Q: What chemical problem does this site pose for a binder?

A: The target is the C-terminal domain of wheat glutathione S-transferase 2. Its site spreads aromatic and aliphatic side chains across helices and loops, with charged and polar groups among them. A binder has to cover the greasy surface while leaving polar groups either a partner or access to water.

Q: The target sequence is: GIEELAMVDVWTEVEAQQYYPAISPVVFECIIIPFIIPGGGAAPNQTVVDESLERLRGVLGIYEARLEKSRYLAGDSISFADLNHIPFTFYFMTTPYAKVFDEYPKVKAWWEMLMARPAVQRVCKHMPTEF
The starting minibinder, 94 residues long, is: SEWEKLIEMLKNSGLLTDKFLKGLKKFGDQVFGLDPDEEEPPTAAAAVKFRQILRMVRDIPGMSDEIKKKLDKVDDILYKKMLELDKKEEEEAN

Modelled complex:
Amino acid sequence: GIEELAMVDVWTEVEAQQYYPAISPVVFECIIIPFIIPGGGAAPNQTVVDESLERLRGVLGIYEARLEKSRYLAGDSISFADLNHIPFTFYFMTTPYAKVFDEYPKVKAWWEMLMARPAVQRVCKHMPTEF
Amino acid sequence: SEWEKLIEMLKNSGLLTDKFLKGLKKFGDQVFGLDPDEEEPPTAAAAVKFRQILRMVRDIPGMSDEIKKKLDKVDDILYKKMLELDKKEEEEAN
Repeated sequence: GIEELAMVDVWTEVEAQQYYPAISPVVFECIIIPFIIPGGGAAPNQTVVDESLERLRGVLGIYEARLEKSRYLAGDSISFADLNHIPFTFYFMTTPYAKVFDEYPKVKAWWEMLMARPAVQRVCKHMPTEF
Repeated sequence: SEWEKLIEMLKNSGLLTDKFLKGLKKFGDQVFGLDPDEEEPPTAAAAVKFRQILRMVRDIPGMSDEIKKKLDKVDDILYKKMLELDKKEEEEAN
């Protein structure tokens, strides 16, 4: 219905405006810069990582509160609002900072639920994982 | 295709490792239905995920304005494909 579509739009915008800016600098410093860009290998900028992790904790707290009330971000069914989180979260989970999600049990359960879905697993097999 | 042009521009840029480019091409070819070895059809979920990977690529330091414009054009095509696939999947579920 219209309410579900509106919630999908809301949580898609939350990902773009809050989640991505908080999580992406960690992925850039830990994965992209060292391993995806030729000539990399410099140690991550720890100041950037630490600042980004602090912001991410704030965002995950908001997600935790939402997921206490809803099975998926936009409601009872999986939607594009959930799926658009997968690529950056997937890479983030390969960093030493993955354990931050342990602080947010509902967010961690949500991530595990997404990754357990066969359709998600089939798509993830094509993601570049070796650098 | 715009996707094929984009991947060639990325390859020529020198900004990405060959290993990452191969993986990126494999995923994009599956999403655009260009992988002759892939038996599964592309899904709306795959299109959504690929759009987010292209956003990551767009944000890599050193991407030229020309490459960013091509990324945006490919993203527009992916958005339309995502909507088409979502509608097909909804109709098949009914």
What kind of evidence is there for comparing designs?

A: All structures and outcomes here come from computational prediction, and none has been tested experimentally. Each candidate is an edit of the incumbent, the best design so far, and is compared with it.

Q: What does E40D do?

A: It ranks about level with the starting design, which remains the incumbent. Glu40, in a binder loop, lies against the target's Arg122. Aspartate keeps the negative charge on a shorter arm, but the prediction is too uncertain to say whether it still reaches the arginine.

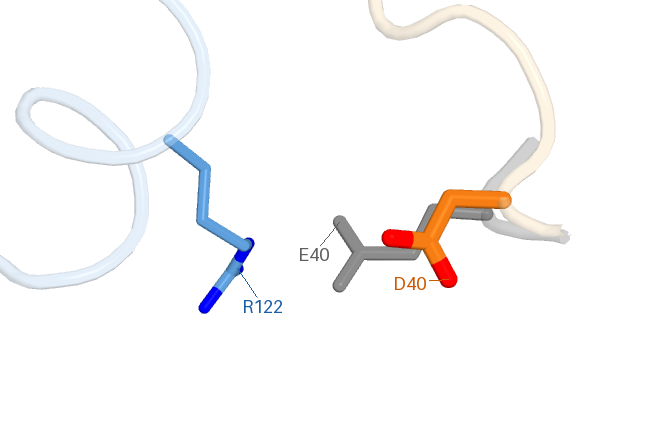
E40D is shown near target Arg122, with the old side chain gray, the new one orange and target residues blue, as in every close-up. Dashes in these pictures mark polar contacts in a single prediction; only those that persist from model to model count as bonds in the text.

Q: And Q52Y?

A: This edit is predicted to diminish binding and is dropped. Gln52, on the binder's third helix, rests against target Asn84 and Pro87. Tyrosine has no reliable placement. Its rigid ring may be too bulky for a space that suits a slim, flexible amide.

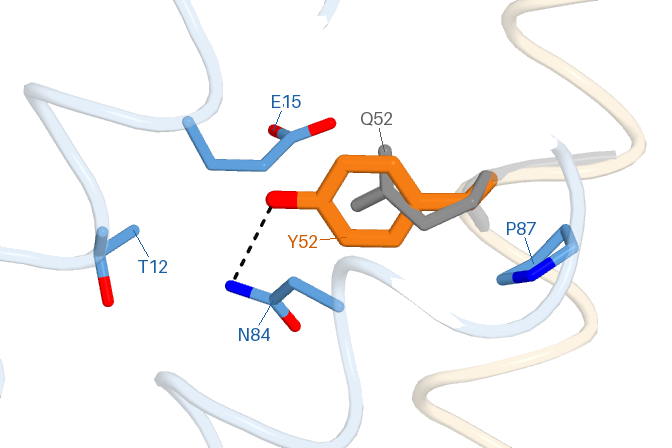
Q52Y is shown with target Thr12, Glu15, Asn84 and Pro87.

Q: How does E38S fare?

A: Its rank is essentially unchanged, so Glu38 stays. This binder loop residue forms a hydrogen bond to target His126. Serine is shorter and uncharged, and its position is unresolved. The tie suggests that the glutamate's bond contributes little, as is common where water competes for polar groups.

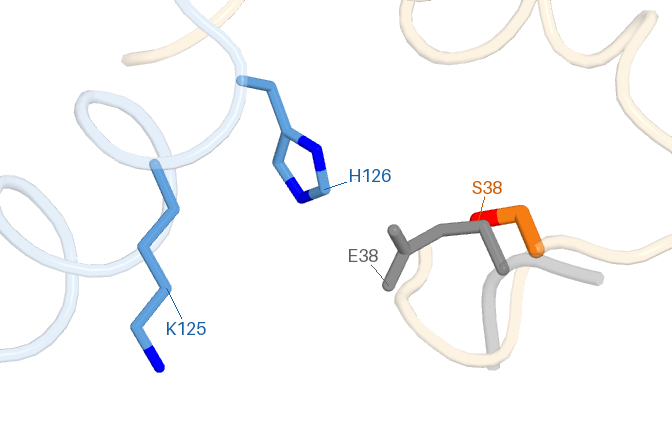
E38S appears beside target Lys125 and His126.

Q: What about V48L?

A: Predicted binding holds steady, and the edit is not kept. On the third helix, either side chain meets target Phe80, Leu83 and Asn84. Elsewhere, binder Gln30 and Glu38 lose touch with target His126, and binder Gln52 with Asn84. The larger leucine thus seems tolerated but finds no new partner.

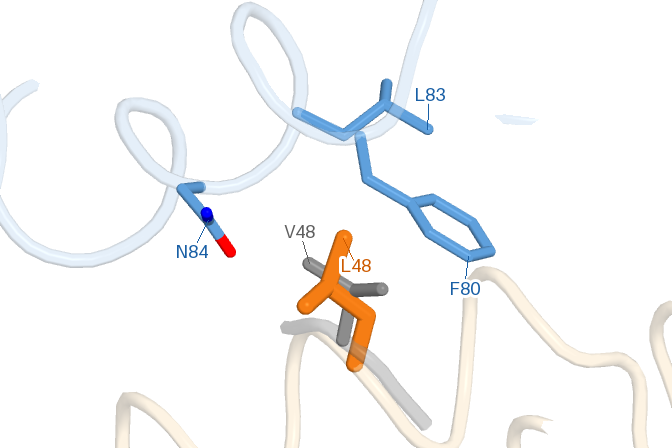
V48L is drawn with target Phe80, Leu83 and Asn84.

Q: What comes of A46S?

A: The candidate ties with the incumbent, and alanine stays. Ala46, on the binder's third helix, touches target Val123, as does the serine. The added hydroxyl apparently fits, but a valine side chain offers it no hydrogen bond.

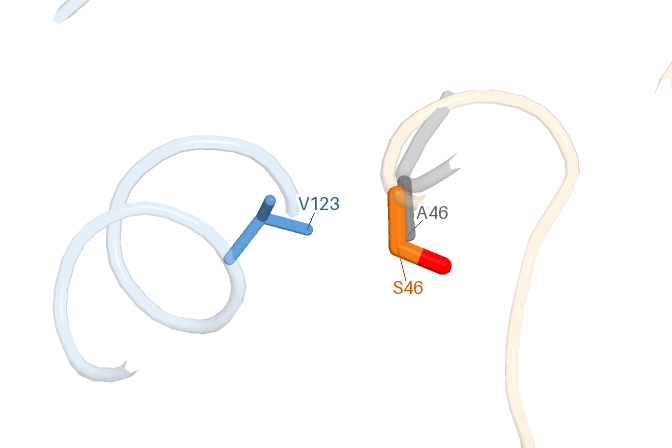
A46S is shown next to target Val123.

Q: How does F27V compare?

A: It ranks about the same and is not carried forward. Phe27, on the binder's second helix, spans target Val123, His126 and Met127. Valine is much smaller, so a cost would be reasonable to expect. With no dependable structure for this candidate, the contacts cannot explain the tie.

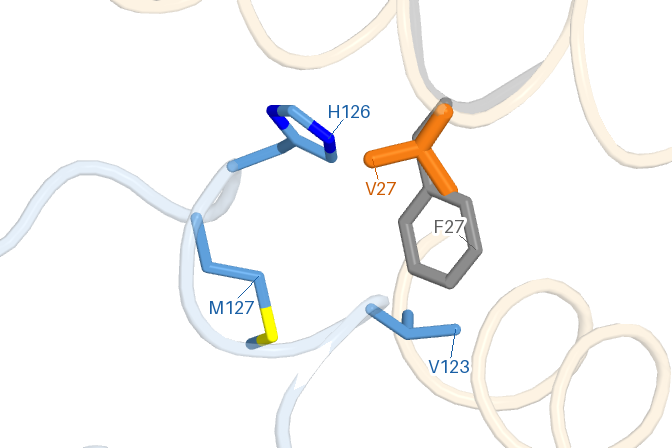
F27V appears with target Val123, His126 and Met127.

Q: What happens with Q30S?

A: There is no appreciable change in rank, and the incumbent stands. Gln30, also on the second helix, leans against target His126. Where serine would sit is unclear, but trading one polar side chain for a smaller one at little cost suggests that the glutamine adds little.

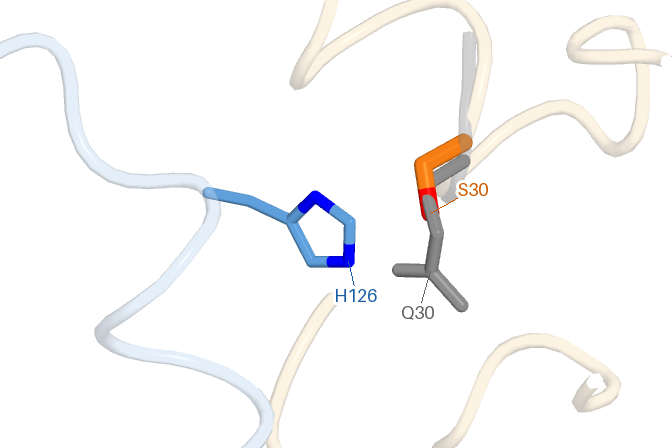
Q30S is drawn beside target His126.

Q: And K26E?

A: Predicted binding is neither boosted nor diminished, so lysine stays. Lys26, on the binder's second helix, only grazes target His126, and the glutamate cannot be placed with confidence. Tolerance of a charge reversal fits a position at the rim of the interface.

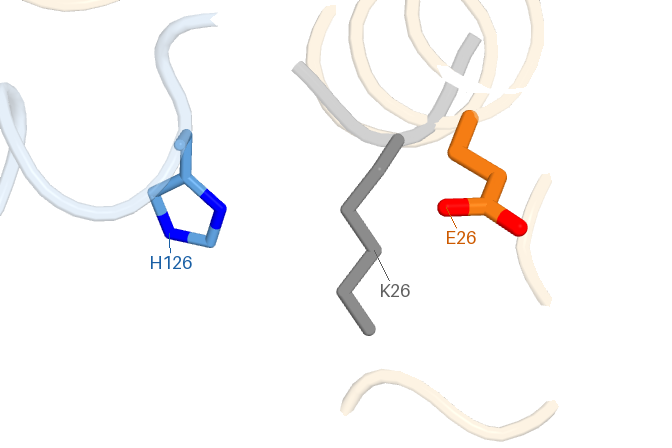
K26E is shown near target His126.

Q: What does Q30F do?

A: It is predicted to boost binding and becomes the incumbent. Binder Phe30 lies against target His126, just as the glutamine does. The partner is the same, so the gain plausibly comes from the kind of contact: a flat aromatic ring offers histidine a broad, nonpolar face. That would also fit the lack of any gain from serine.

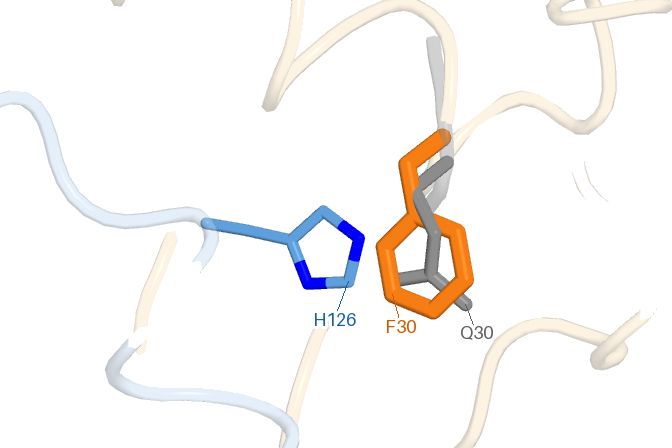
Q30F appears alongside target His126.

Q: How does A46S fare with Phe30 in place?

A: Again the ranking hardly moves, and Ala46 is retained. Both alanine and serine still touch target Val123. The agreement across the two backgrounds suggests that either small side chain serves here.

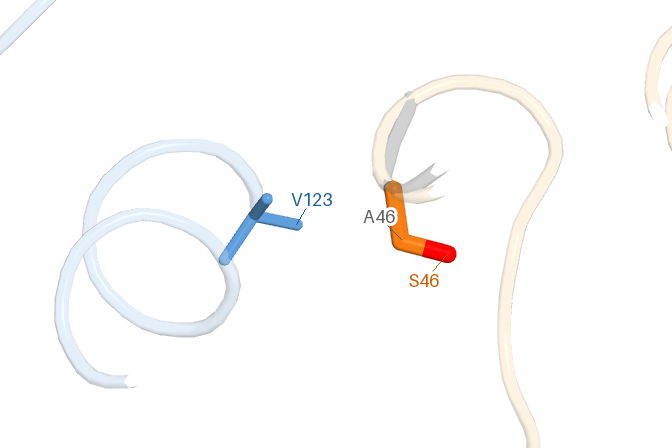
A46S in the Phe30 design is drawn with target Val123.

Q: What about R55Q?

A: This candidate ranks far lower and is discarded. Arg55, on the binder's third helix, forms a salt bridge with target Glu15 and rests against Tyr20. Glutamine is neutral and shorter, so it cannot supply that charge pairing. Its own position is uncertain, but losing the bridge, perhaps along with the tyrosine contact, is a likely cause.

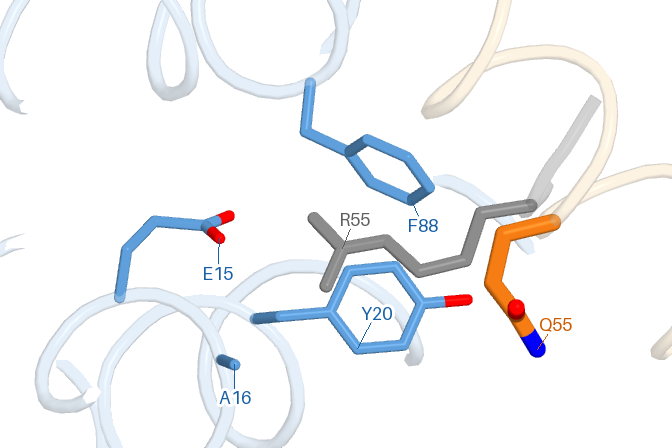
R55Q is shown with target Glu15, Ala16, Tyr20 and Phe88.

Q: What follows from D59I?

A: Binding is predicted to diminish, so the incumbent keeps Asp59. This third-helix residue forms a hydrogen bond to target Tyr20 and touches both that residue and Phe28. Isoleucine might seem suited to aromatic neighbours, but it cannot accept a hydrogen bond from the tyrosine hydroxyl. That explanation is tentative, since the edited complex is not modelled reliably.

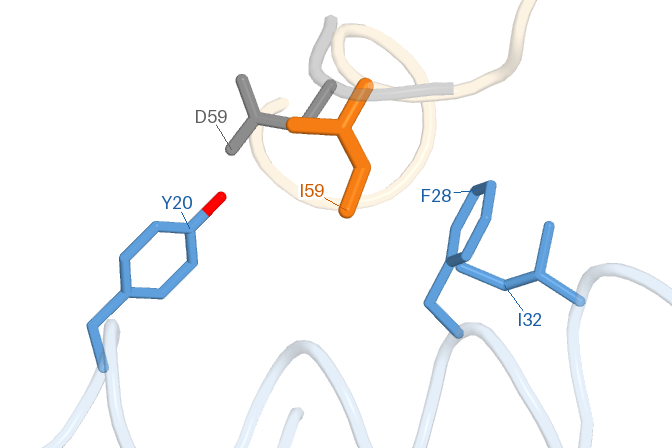
D59I is drawn among target Tyr20, Phe28 and Ile32.

Q: And D75S?

A: The two designs rank alike, and the aspartate stays. Position 75, on the binder's fourth helix, makes no consistent contact with the target as either residue. Removing a charge away from the interface appears to matter little.

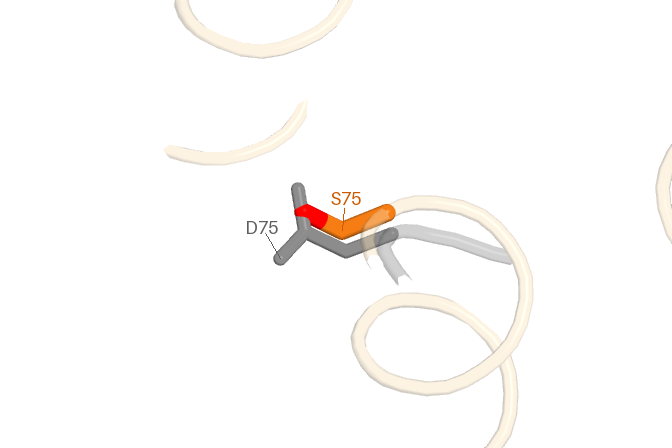
D75S is shown with no target residue close enough to be drawn.

Q: How does K49L compare?

A: It ranks far higher and takes over as the incumbent, keeping Phe30. Lys49, on the binder's third helix, lies among target Ile86, Pro87 and Val123 and donates a hydrogen bond to the backbone of Val120. Leucine gives up that bond, keeps the nonpolar neighbours and also reaches Leu83. Burying a charge in such greasy surroundings is costly, and the backbone bond probably does not repay it. Leucine can fill the space without that penalty.

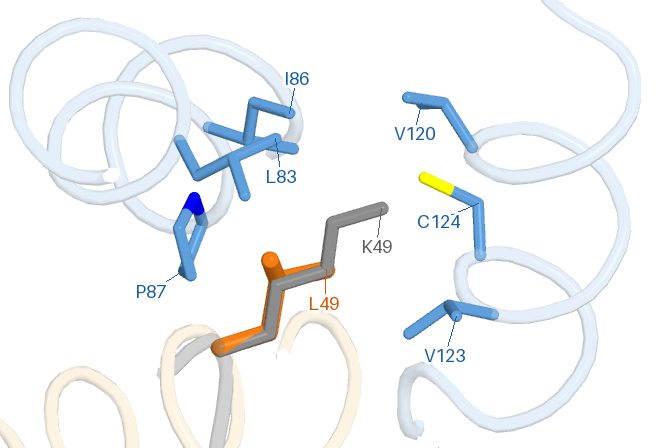
K49L appears with target Leu83, Ile86, Pro87, Val120, Val123 and Cys124.

Q: What does D86S bring?

A: It leaves predicted binding much as it is and is not adopted. Asp86, on the binder's fourth helix, touches target Phe80, and serine keeps that contact. The ring seems indifferent to whether this small polar neighbour carries a charge.

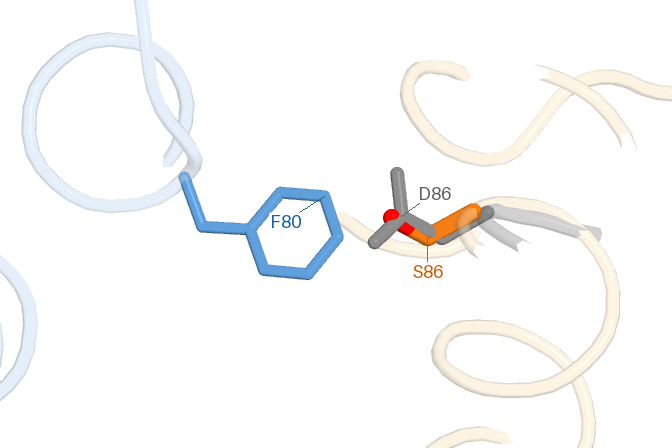
D86S is shown beside target Phe80.

Q: What happens with F27I?

A: The result is another tie, so Phe27 stays. Isoleucine retains target Val123 and His126 but no longer reaches Met127. Nearby, binder Lys19 gains contact with target Pro128 and a hydrogen bond to the backbone of Glu130, while binder Lys26 settles against His126. In exchange, binder Lys19 and Phe20 leave target Phe131, and binder Phe30 leaves His126. These shifts may offset one another. Together with the valine result, this suggests that position 27 does not need an aromatic ring.

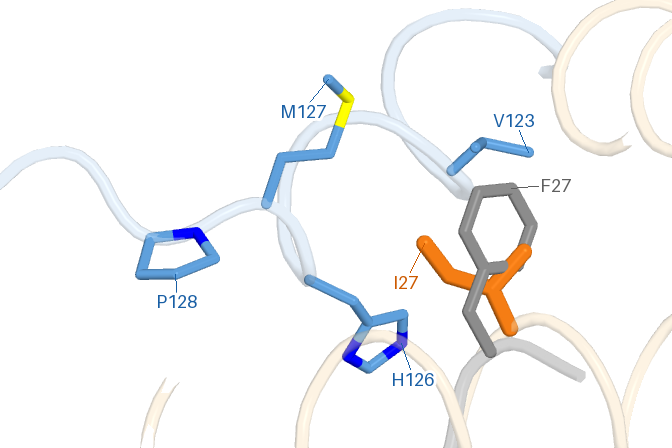
F27I is drawn with target Val123, His126, Met127 and Pro128.

Q: Which design is best overall?

A: The design carrying Q30F+K49L ranks far higher than the start, and its interface is predicted with confidence. Its sequence is: SEWEKLIEMLKNSGLLTDKFLKGLKKFGDFVFGLDPDEEEPPTAAAAVLFRQILRMVRDIPGMSDEIKKKLDKVDDILYKKMLELDKKEEEEAN

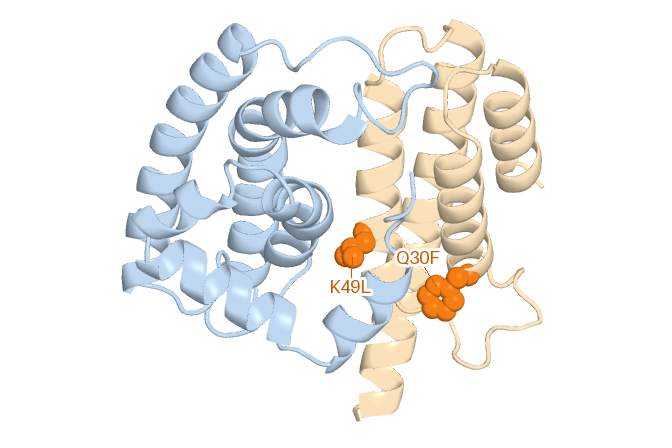
The whole final complex shows the target in pale blue, the binder in pale orange and the side chains that differ from the start as orange spheres.

Q: What, then, does this target want from a binder?

A: The predictions favor matching each side chain to its immediate surroundings, above all along the binder's third helix. Position 49 does much better with leucine than lysine in the nonpolar patch formed by target Leu83, Ile86, Pro87 and Val123. Position 55 favors a long, positive arginine facing target Glu15, and position 59 a hydrogen bond acceptor such as aspartate for Tyr20. Position 52 suits glutamine, which forms a hydrogen bond to target Asn84 in the final model. On the second helix, position 30 favors an aromatic ring against target His126.

Other modelled contacts are untested by any edit. Binder Met56 sits among target Phe28, Ile32, Phe88 and Tyr91, with binder Ile53 and Ile60 extending the nonpolar cover. Binder Phe20 meets target Ile36, Pro128 and Phe131, and binder Thr17 bonds backbone to backbone with Ile36. Binder positions 26, 27, 38, 40, 46, 48, 75 and 86 tolerate the edits tried, with no clear gain.

The predictions argue against burying a charge at position 49, putting a bulky ring at 52, removing the charge at 55 or making 59 purely hydrophobic. Added nonpolar surface is favored where it fits and does not displace a well-matched polar pair.